# Mutating a minibinder against an ABC transporter

A phenylalanine on a target helix, lying beside the edge of a β-strand, was the landmark of this site. The target was an ABC transporter from Alcanivorax hongdengensis, possibly just one domain of it. Every structure and binding effect described here was predicted by computation, not measured.

Target sequence: MDEAERCHRLAILQRGRLMTEGSPEQLKHELPAVPLLVQTPTPRKAQQVIRDLDGVFSSVQIGASLRVLVTEADRQQTIDQALRRAGINASVAPTDANLEDVFVAATHHQQAREGQPS

Starting binder: DLRPFYGQTEELRRARERVRREPSVTLVADGKTYIVERAEMPNAIFIRDAARPDRPPLLIAVN

Backbone model:
């Protein structure tokens, strides 16, 4: 069962600090990232190519598919071109956001802030 | 209102470990009773005010 349907709010705490809070629907709608679905008969090879590209937050293999979370929409073309260059048969398309995407984006955004001198 | 837990990272981590084996764990903070339950999302738990069963729980990811 989708955990988002059990709650009206979520909060992400890191090291005792509140990083983000809101409804699941709001946080998915305001996601500062683009989730992509890559479908291919060779998902392990595709993942190896994709993980080295700039602007990729994460990739997770699910069967013959990869869920790839990227910084912005133009990464779709970059991924498609890199896979073609590697000789990998694949399709790349946007997909719906989920709660794991929210968690990954929030933790990645906070890591960037902690890495900056302030 | 879960503000009492924002600085209680170790208590939340212990509760997260316990709910892997138990259906729920009761915590007391600031004179209030909370119920913690397992969540499917990694490093997360559901937490609610035991006095307000009419309220949906809060999903908290703890790192």

In the starting model, the binder's fourth strand paired with that edge: binder Leu59, Ala61 and Asn63 made backbone hydrogen bonds along target Arg9, Ala11 and Leu13. Binder Ala61 also touched the phenylalanine, target Phe103, while the binder loop carrying Glu40 and Met41 met target Glu3.

Each candidate was made by mutating the best binder so far, called the parent, and was compared with it.

## Leu58Phe

Leu58Phe ranked about level with the parent. On the binder's fourth strand, leucine had rested against target Arg9, Leu10 and Ala11; phenylalanine kept only Arg9. Binder Tyr6 gained a hydrogen bond to target Glu21, perhaps offsetting the lost packing. The mutation was not kept.

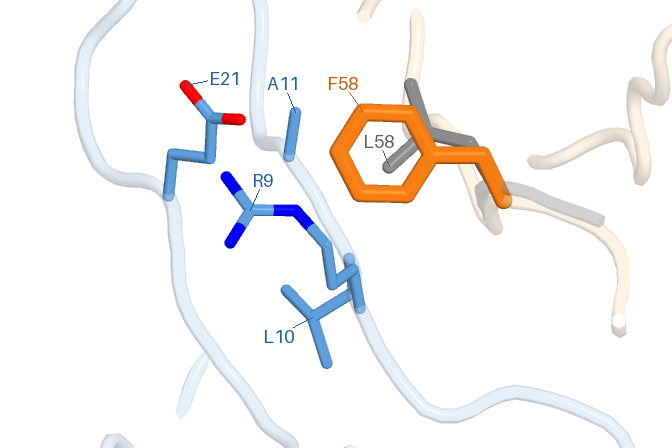
Leu58Phe is shown with the old side chain in gray, the new one in orange, and target Arg9, Leu10, Ala11 and Glu21 in blue. Here and below, any dashes link polar atoms that lie close in one sampled model; the discussion ignores those that don't recur across predictions.

## Phe46Asp

With Phe46Asp, predicted binding was weaker. The ring, on the binder's third strand, had covered target Glu3, Arg6 and Cys7, and the mutant could not be placed reliably. Aspartate probably gave up that packing while bringing a negative charge near target Glu3.

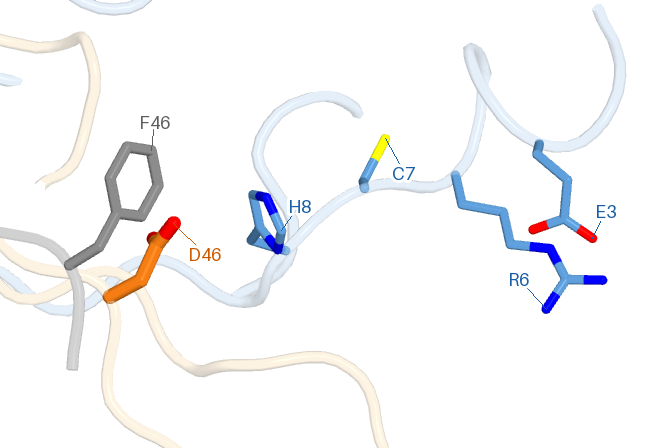
Phe46Asp appears with target Glu3, Arg6, Cys7 and His8.

## Glu40Gln + Phe46Val + Ala61Thr

Glu40Gln + Phe46Val + Ala61Thr scored below the parent, and its position on the target was uncertain. Glutamine removed a like charge near target Glu3. Any benefit may have been outweighed by losing the binder's ring at position 46 or by putting a hydroxyl beside nonpolar target Ile12 and Phe103.

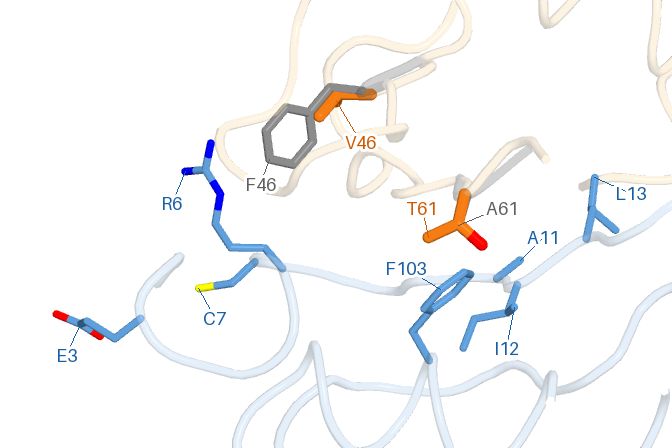
Ala61Thr and Phe46Val are drawn with target residues including Glu3, Cys7, Ile12 and Phe103.

## Ala39Val + Phe46Tyr + Leu59Glu

The modelled interface deteriorated with Ala39Val + Phe46Tyr + Leu59Glu, and no dependable arrangement emerged. Binder Leu59 had lain against target Leu10, a plausibly poor neighbour for a carboxylate. The bulkier loop residue at 39 and the added hydroxyl at 46 could also have contributed.

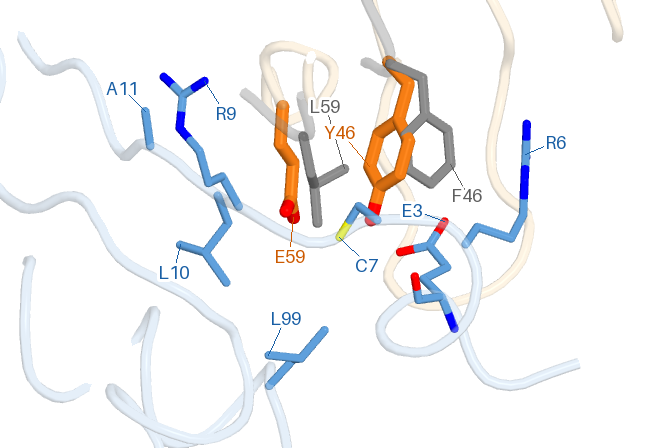
Leu59Glu and Phe46Tyr are overlaid on the parent's pose, near target Glu3, Arg6, Cys7 and Leu10.

## Arg38His + Phe46Leu + Ala61Glu

Arg38His + Phe46Leu + Ala61Glu ranked worse and gave no trustworthy complex. Binder Arg38 had made no lasting target contact, so suspicion fell on the other mutations: leucine removed the flat ring beside target Glu3 and Cys7, and glutamate introduced charge beside target Ile12 and Phe103.

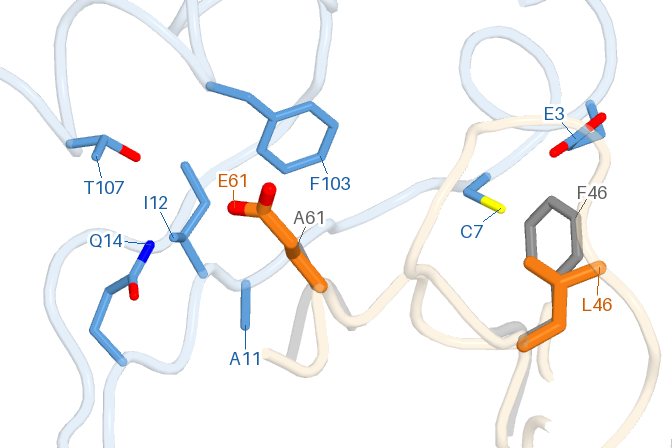
Ala61Glu and Phe46Leu appear with target residues including Glu3, Cys7, Ile12 and Phe103.

## Met41Arg + Asn63Gln

Met41Arg + Asn63Gln made predicted binding stronger. In the binder loop, methionine had touched target Leu99. Arginine kept the backbone hydrogen bond to target Glu3, formed a salt bridge with target Glu100 and leaned on Phe103, using both its charged tip and its long stem.

At the binder's C-terminus, glutamine preserved asparagine's contacts with target Leu13 and Gln14. Binder Tyr6 also gained a hydrogen bond to target Glu21, and binder Leu59 reached target Ala4. Neither mutation was tested alone, and both passed into the new parent.

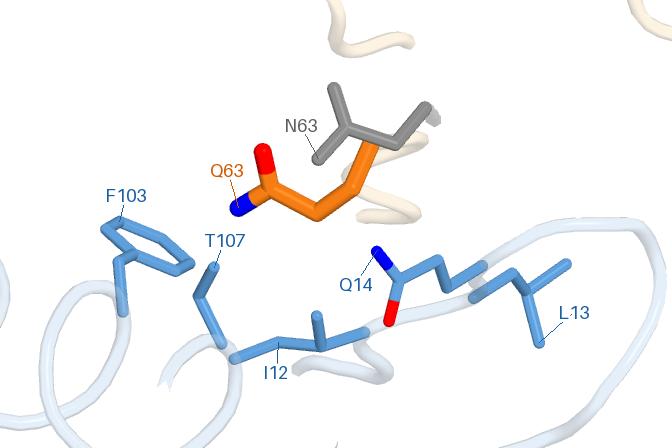
Asn63Gln is shown beside target Ile12, Leu13, Gln14, Phe103 and Thr107.

## Gln8Leu + Arg41Met + Leu58Ala

Gln8Leu + Arg41Met + Leu58Ala scored below the parent. Methionine lay against target Leu99 and Glu100 but could not form arginine's salt bridge. Alanine only grazed target Arg9, where leucine had covered Arg9 and Leu10. Either loss might explain the result, whereas binder position 8 had no stable contact before or after.

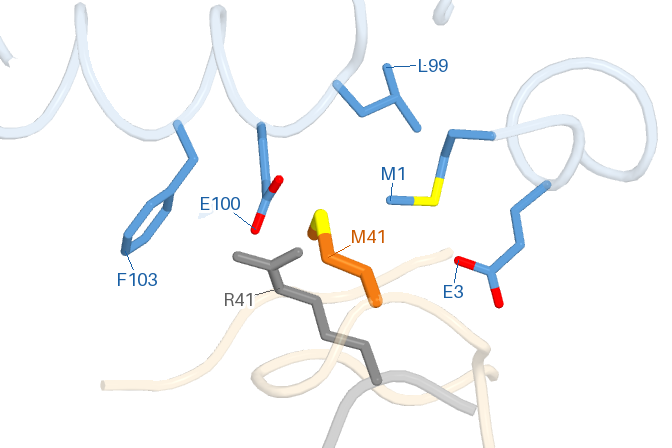
Arg41Met is drawn with target Met1, Glu3, Leu99, Glu100 and Phe103.

## Tyr6Ile + Ala39Lys

After Tyr6Ile + Ala39Lys, predicted binding was far weaker and the binder's placement was unresolved. The loop tyrosine had touched target Leu18 and hydrogen-bonded to target Glu21, and isoleucine offered neither ring nor hydroxyl. That loss was a plausible cause, though the lysine added near target Glu3 could not be excluded.

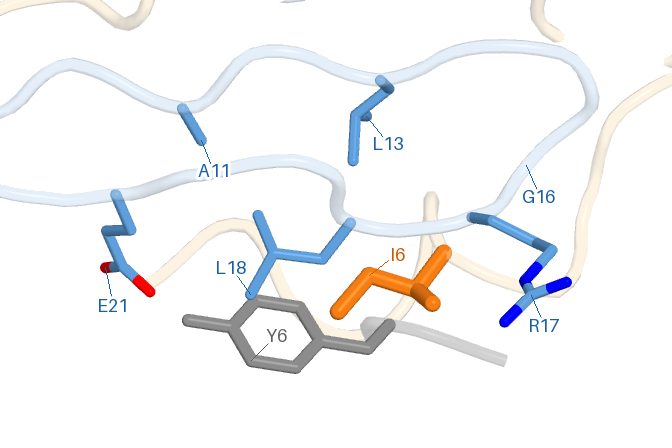
Tyr6Ile appears with target residues including Leu13, Leu18 and Glu21.

## Ala61Ile

The modelled interface improved greatly with Ala61Ile. Like alanine, isoleucine made backbone hydrogen bonds to target Ala11 and Leu13 and touched Phe103. With the partners unchanged, the likely explanation was fit: a larger, β-branched hydrocarbon could fill the space by the ring while favoring strand geometry.

Elsewhere, binder Glu40 gained a salt bridge to target Arg6, binder Arg41 gained one to target Asp2, and binder Gln63 met target Ile12. This candidate became the parent.

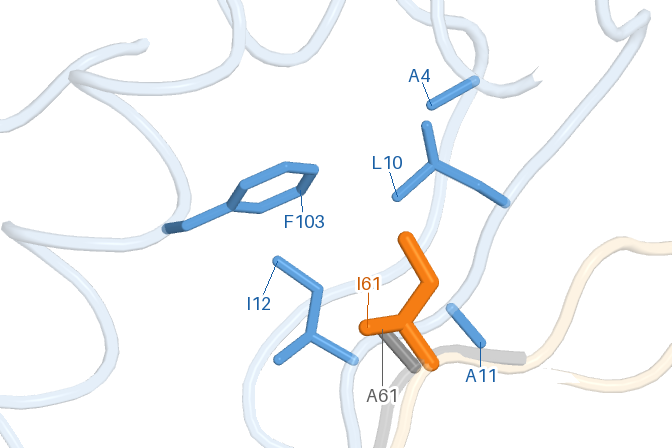
Ala61Ile is shown among target Ala4, Leu10, Ala11, Ile12 and Phe103.

## Leu12Met + Arg55Lys + Leu58Phe

Leu12Met + Arg55Lys + Leu58Phe ranked far worse. Methionine on the binder's helix made fuller contact with target Leu13, phenylalanine added target Glu21 to leucine's partners, and loop position 55 still had no regular partner. However, the salt bridges to target Arg6 and Asp2 disappeared, and binder Arg41 left target Phe103. The extra packing apparently did not repay those losses.

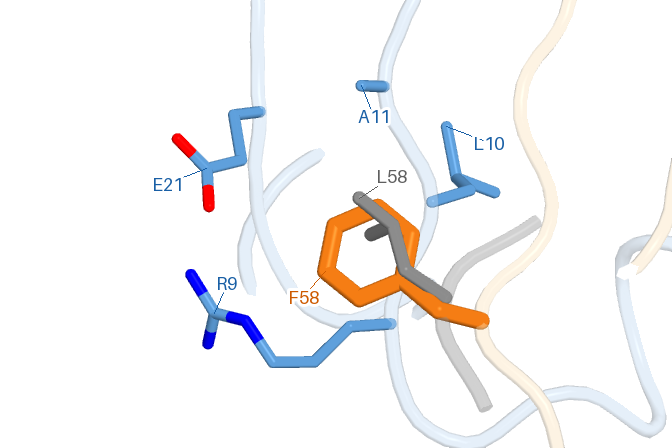
Leu58Phe is drawn beside target Arg9, Leu10, Ala11 and Glu21.

## Glu40Asn + Leu59His + Ile61Trp

With Glu40Asn + Leu59His + Ile61Trp, the modelled interface deteriorated sharply, leaving no reliable geometry. Asparagine removed the charge that had paired with target Arg6. Histidine brought polarity where leucine had nestled among target Glu3, Ala4, Cys7 and Leu10, and tryptophan may have crowded target Phe103. Their effects could not be separated.

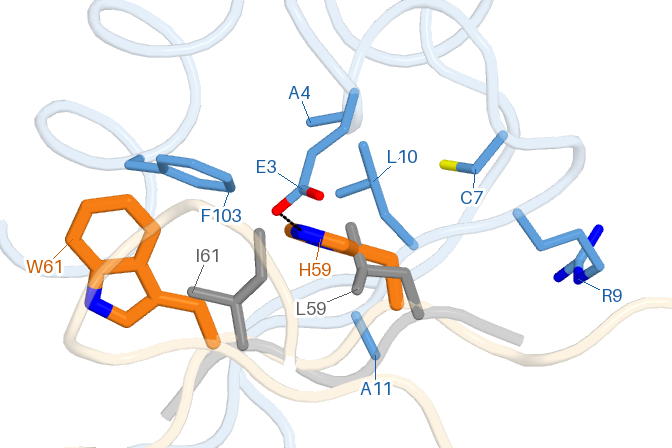
Leu59His and Ile61Trp appear with target residues including Ala4, Cys7, Leu10 and Phe103.

## Thr9Met + Glu40Asp + Ile61Thr

Thr9Met + Glu40Asp + Ile61Thr scored far below the parent and could not be positioned with confidence. Methionine may have been too long where the binder's helix met target Gly16, and aspartate too short to reach target Arg6. At binder position 61, threonine kept the branching but offered less hydrocarbon to target Phe103.

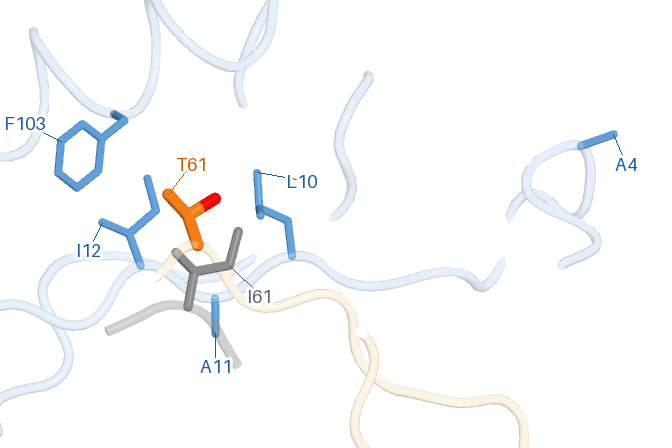
Ile61Thr is shown with target Ala4, Leu10, Ala11, Ile12 and Phe103.

## Phe46His

Phe46His weakened predicted binding. Histidine retained the third strand's packing against target Glu3 and even added a hydrogen bond to it, so the contacts did not explain the decline. One possibility was that drawing a polar ring out of water cost more than the bond returned.

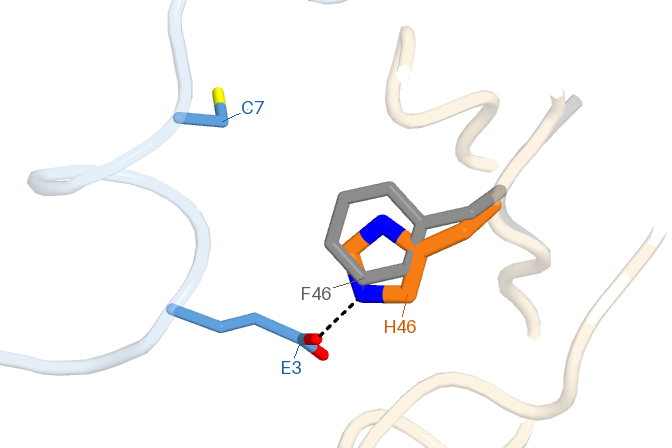
Phe46His is drawn next to target Glu3 and Cys7.

## Leu58Phe on the Ile61 parent

Leu58Phe alone now ranked far worse. Leucine had spanned target Arg9, Leu10 and Ala11, but with phenylalanine the model settled on no convincing placement. Because the same mutation had been roughly neutral in the starting binder, its effect depended on context. Perhaps the interface with binder Arg41, Ile61 and Gln63 had less freedom to shift around a ring.

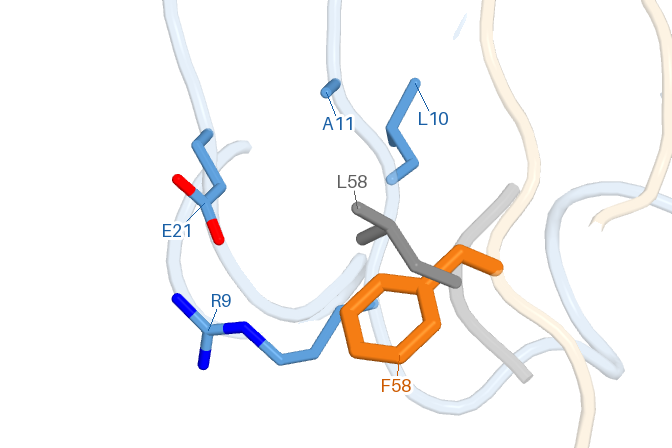
Leu58Phe appears alongside target Arg9, Leu10, Ala11 and Glu21.

## Glu40Arg + Leu59Gln

For Glu40Arg + Leu59Gln, predicted binding was much weaker, and the complex was poorly defined. Reversing the loop charge might have suited target Asp2 and Glu3, but it removed the partner of target Arg6. Glutamine meanwhile put an amide where leucine had met target Ala4, Cys7 and Leu10. Either could have been responsible.

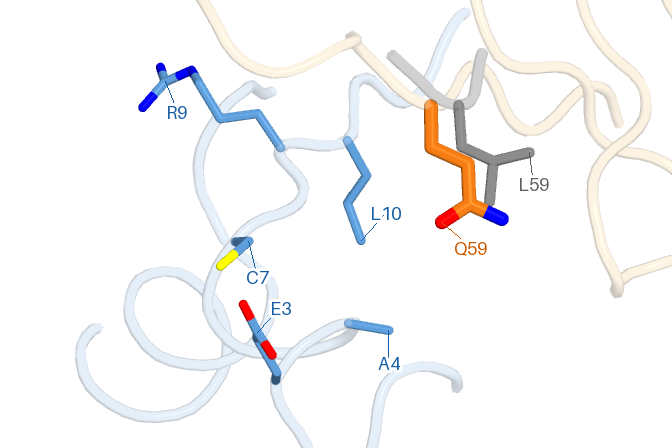
Leu59Gln is shown with target Glu3, Ala4, Cys7, Arg9 and Leu10.

## Tyr6Phe + Ala39Pro + Leu58Thr

Tyr6Phe + Ala39Pro + Leu58Thr scored far below the parent. Tyrosine had lain across target Ala11, Leu13, Leu18 and Glu21, whereas phenylalanine held no persistent contact, suggesting that the hydroxyl's bond to Glu21 had helped anchor the loop. Threonine also lost leucine's contact with target Ala11. Proline, like alanine, only brushed target Glu3, though it may have constrained the binder's backbone.

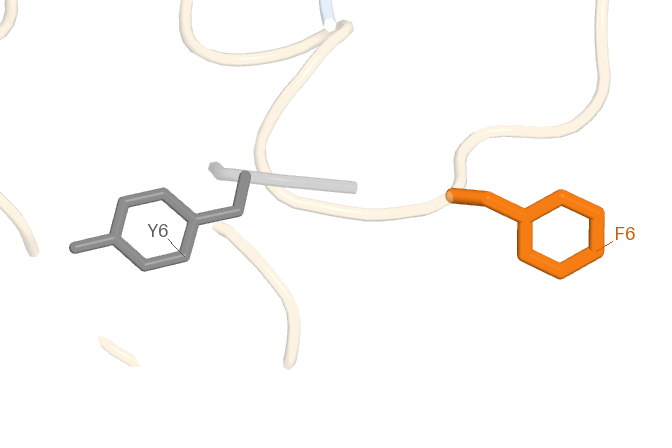
Tyr6Phe is shown with the parent laid onto the new pose and no target residue near enough to draw.

## Leu58Phe + Ile61Phe

Under Leu58Phe + Ile61Phe, the modelled interface deteriorated severely, and no clear binding mode remained. Both aliphatic side chains on the pairing strand became rings, which may have crowded target Ala11 and Phe103. Leu58Phe alone had already been very costly in this parent, so little could be concluded about Ile61Phe.

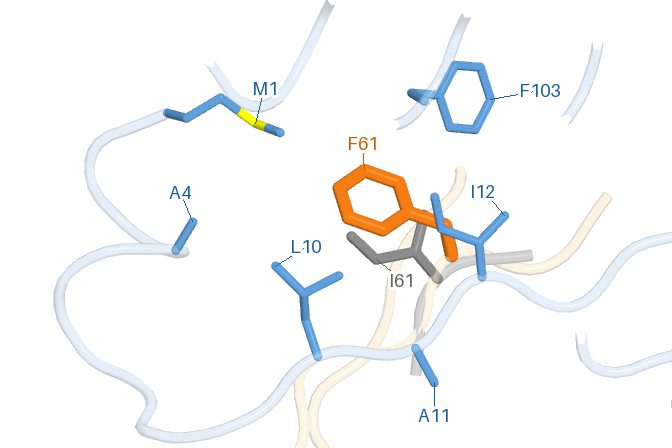
Ile61Phe appears with target residues including Ala4, Leu10, Ile12 and Phe103.

## Leu2Phe + Ala39Gly + Val62Trp

Leu2Phe + Ala39Gly + Val62Trp ranked better. On the fourth strand, valine had scarcely reached target Leu13, while tryptophan's broad ring settled against it. Binder position 2 still lacked a stable contact, and glycine, like alanine, only skimmed target Glu3.

Binder Thr9 also gained contact with target Leu13, and binder Gln63 met target Phe103 while losing a hydrogen bond to target Thr107. Fuller burial of target Leu13 was a reasonable explanation, but no mutation was isolated. All three were carried forward.

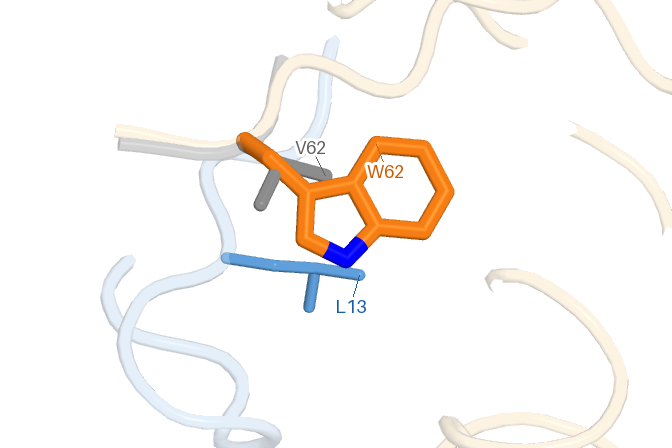
Val62Trp is drawn beside target Leu13.

## The resulting binder

The best design carried Leu2Phe + Ala39Gly + Met41Arg + Ala61Ile + Val62Trp + Asn63Gln. It ranked far better than the starting binder, and its interface was predicted with confidence.

Final binder: DFRPFYGQTEELRRARERVRREPSVTLVADGKTYIVERGERPNAIFIRDAARPDRPPLLIIWQ

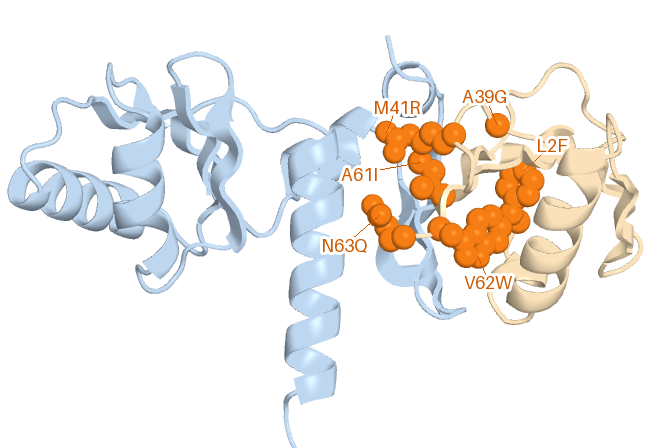
The whole complex is shown with the target in pale blue, the binder in pale orange and the side chains that differ from the start as orange spheres.

## What this target wanted from a binder

The predictions favored backbone pairing from binder positions 59, 61 and 63 to target Arg9, Ala11 and Leu13, supported by nonpolar side chains of suitable size. The clearest gain came from isoleucine at binder position 61, against target Phe103. The favored strand also kept leucines at 58 and 59 and covered target Leu13 with its Ile60 and Trp62.

Around that strand, the models favored binder Tyr6 bonding to target Glu21, phenylalanine at binder position 46, and a loop pairing binder Glu40 with target Arg6 and binder Arg41 with target Asp2. Only binder positions 46, 58 and 61 were tested singly, so the other preferences were less certain.

The predictions argued against aspartate or histidine at binder position 46, and against phenylalanine at 58 once Arg41, Ile61 and Gln63 were present. More tentatively, they disfavored replacing binder Tyr6 or Glu40, shrinking Leu58, placing polar side chains at 59 or 61, and putting a large aromatic ring at 61.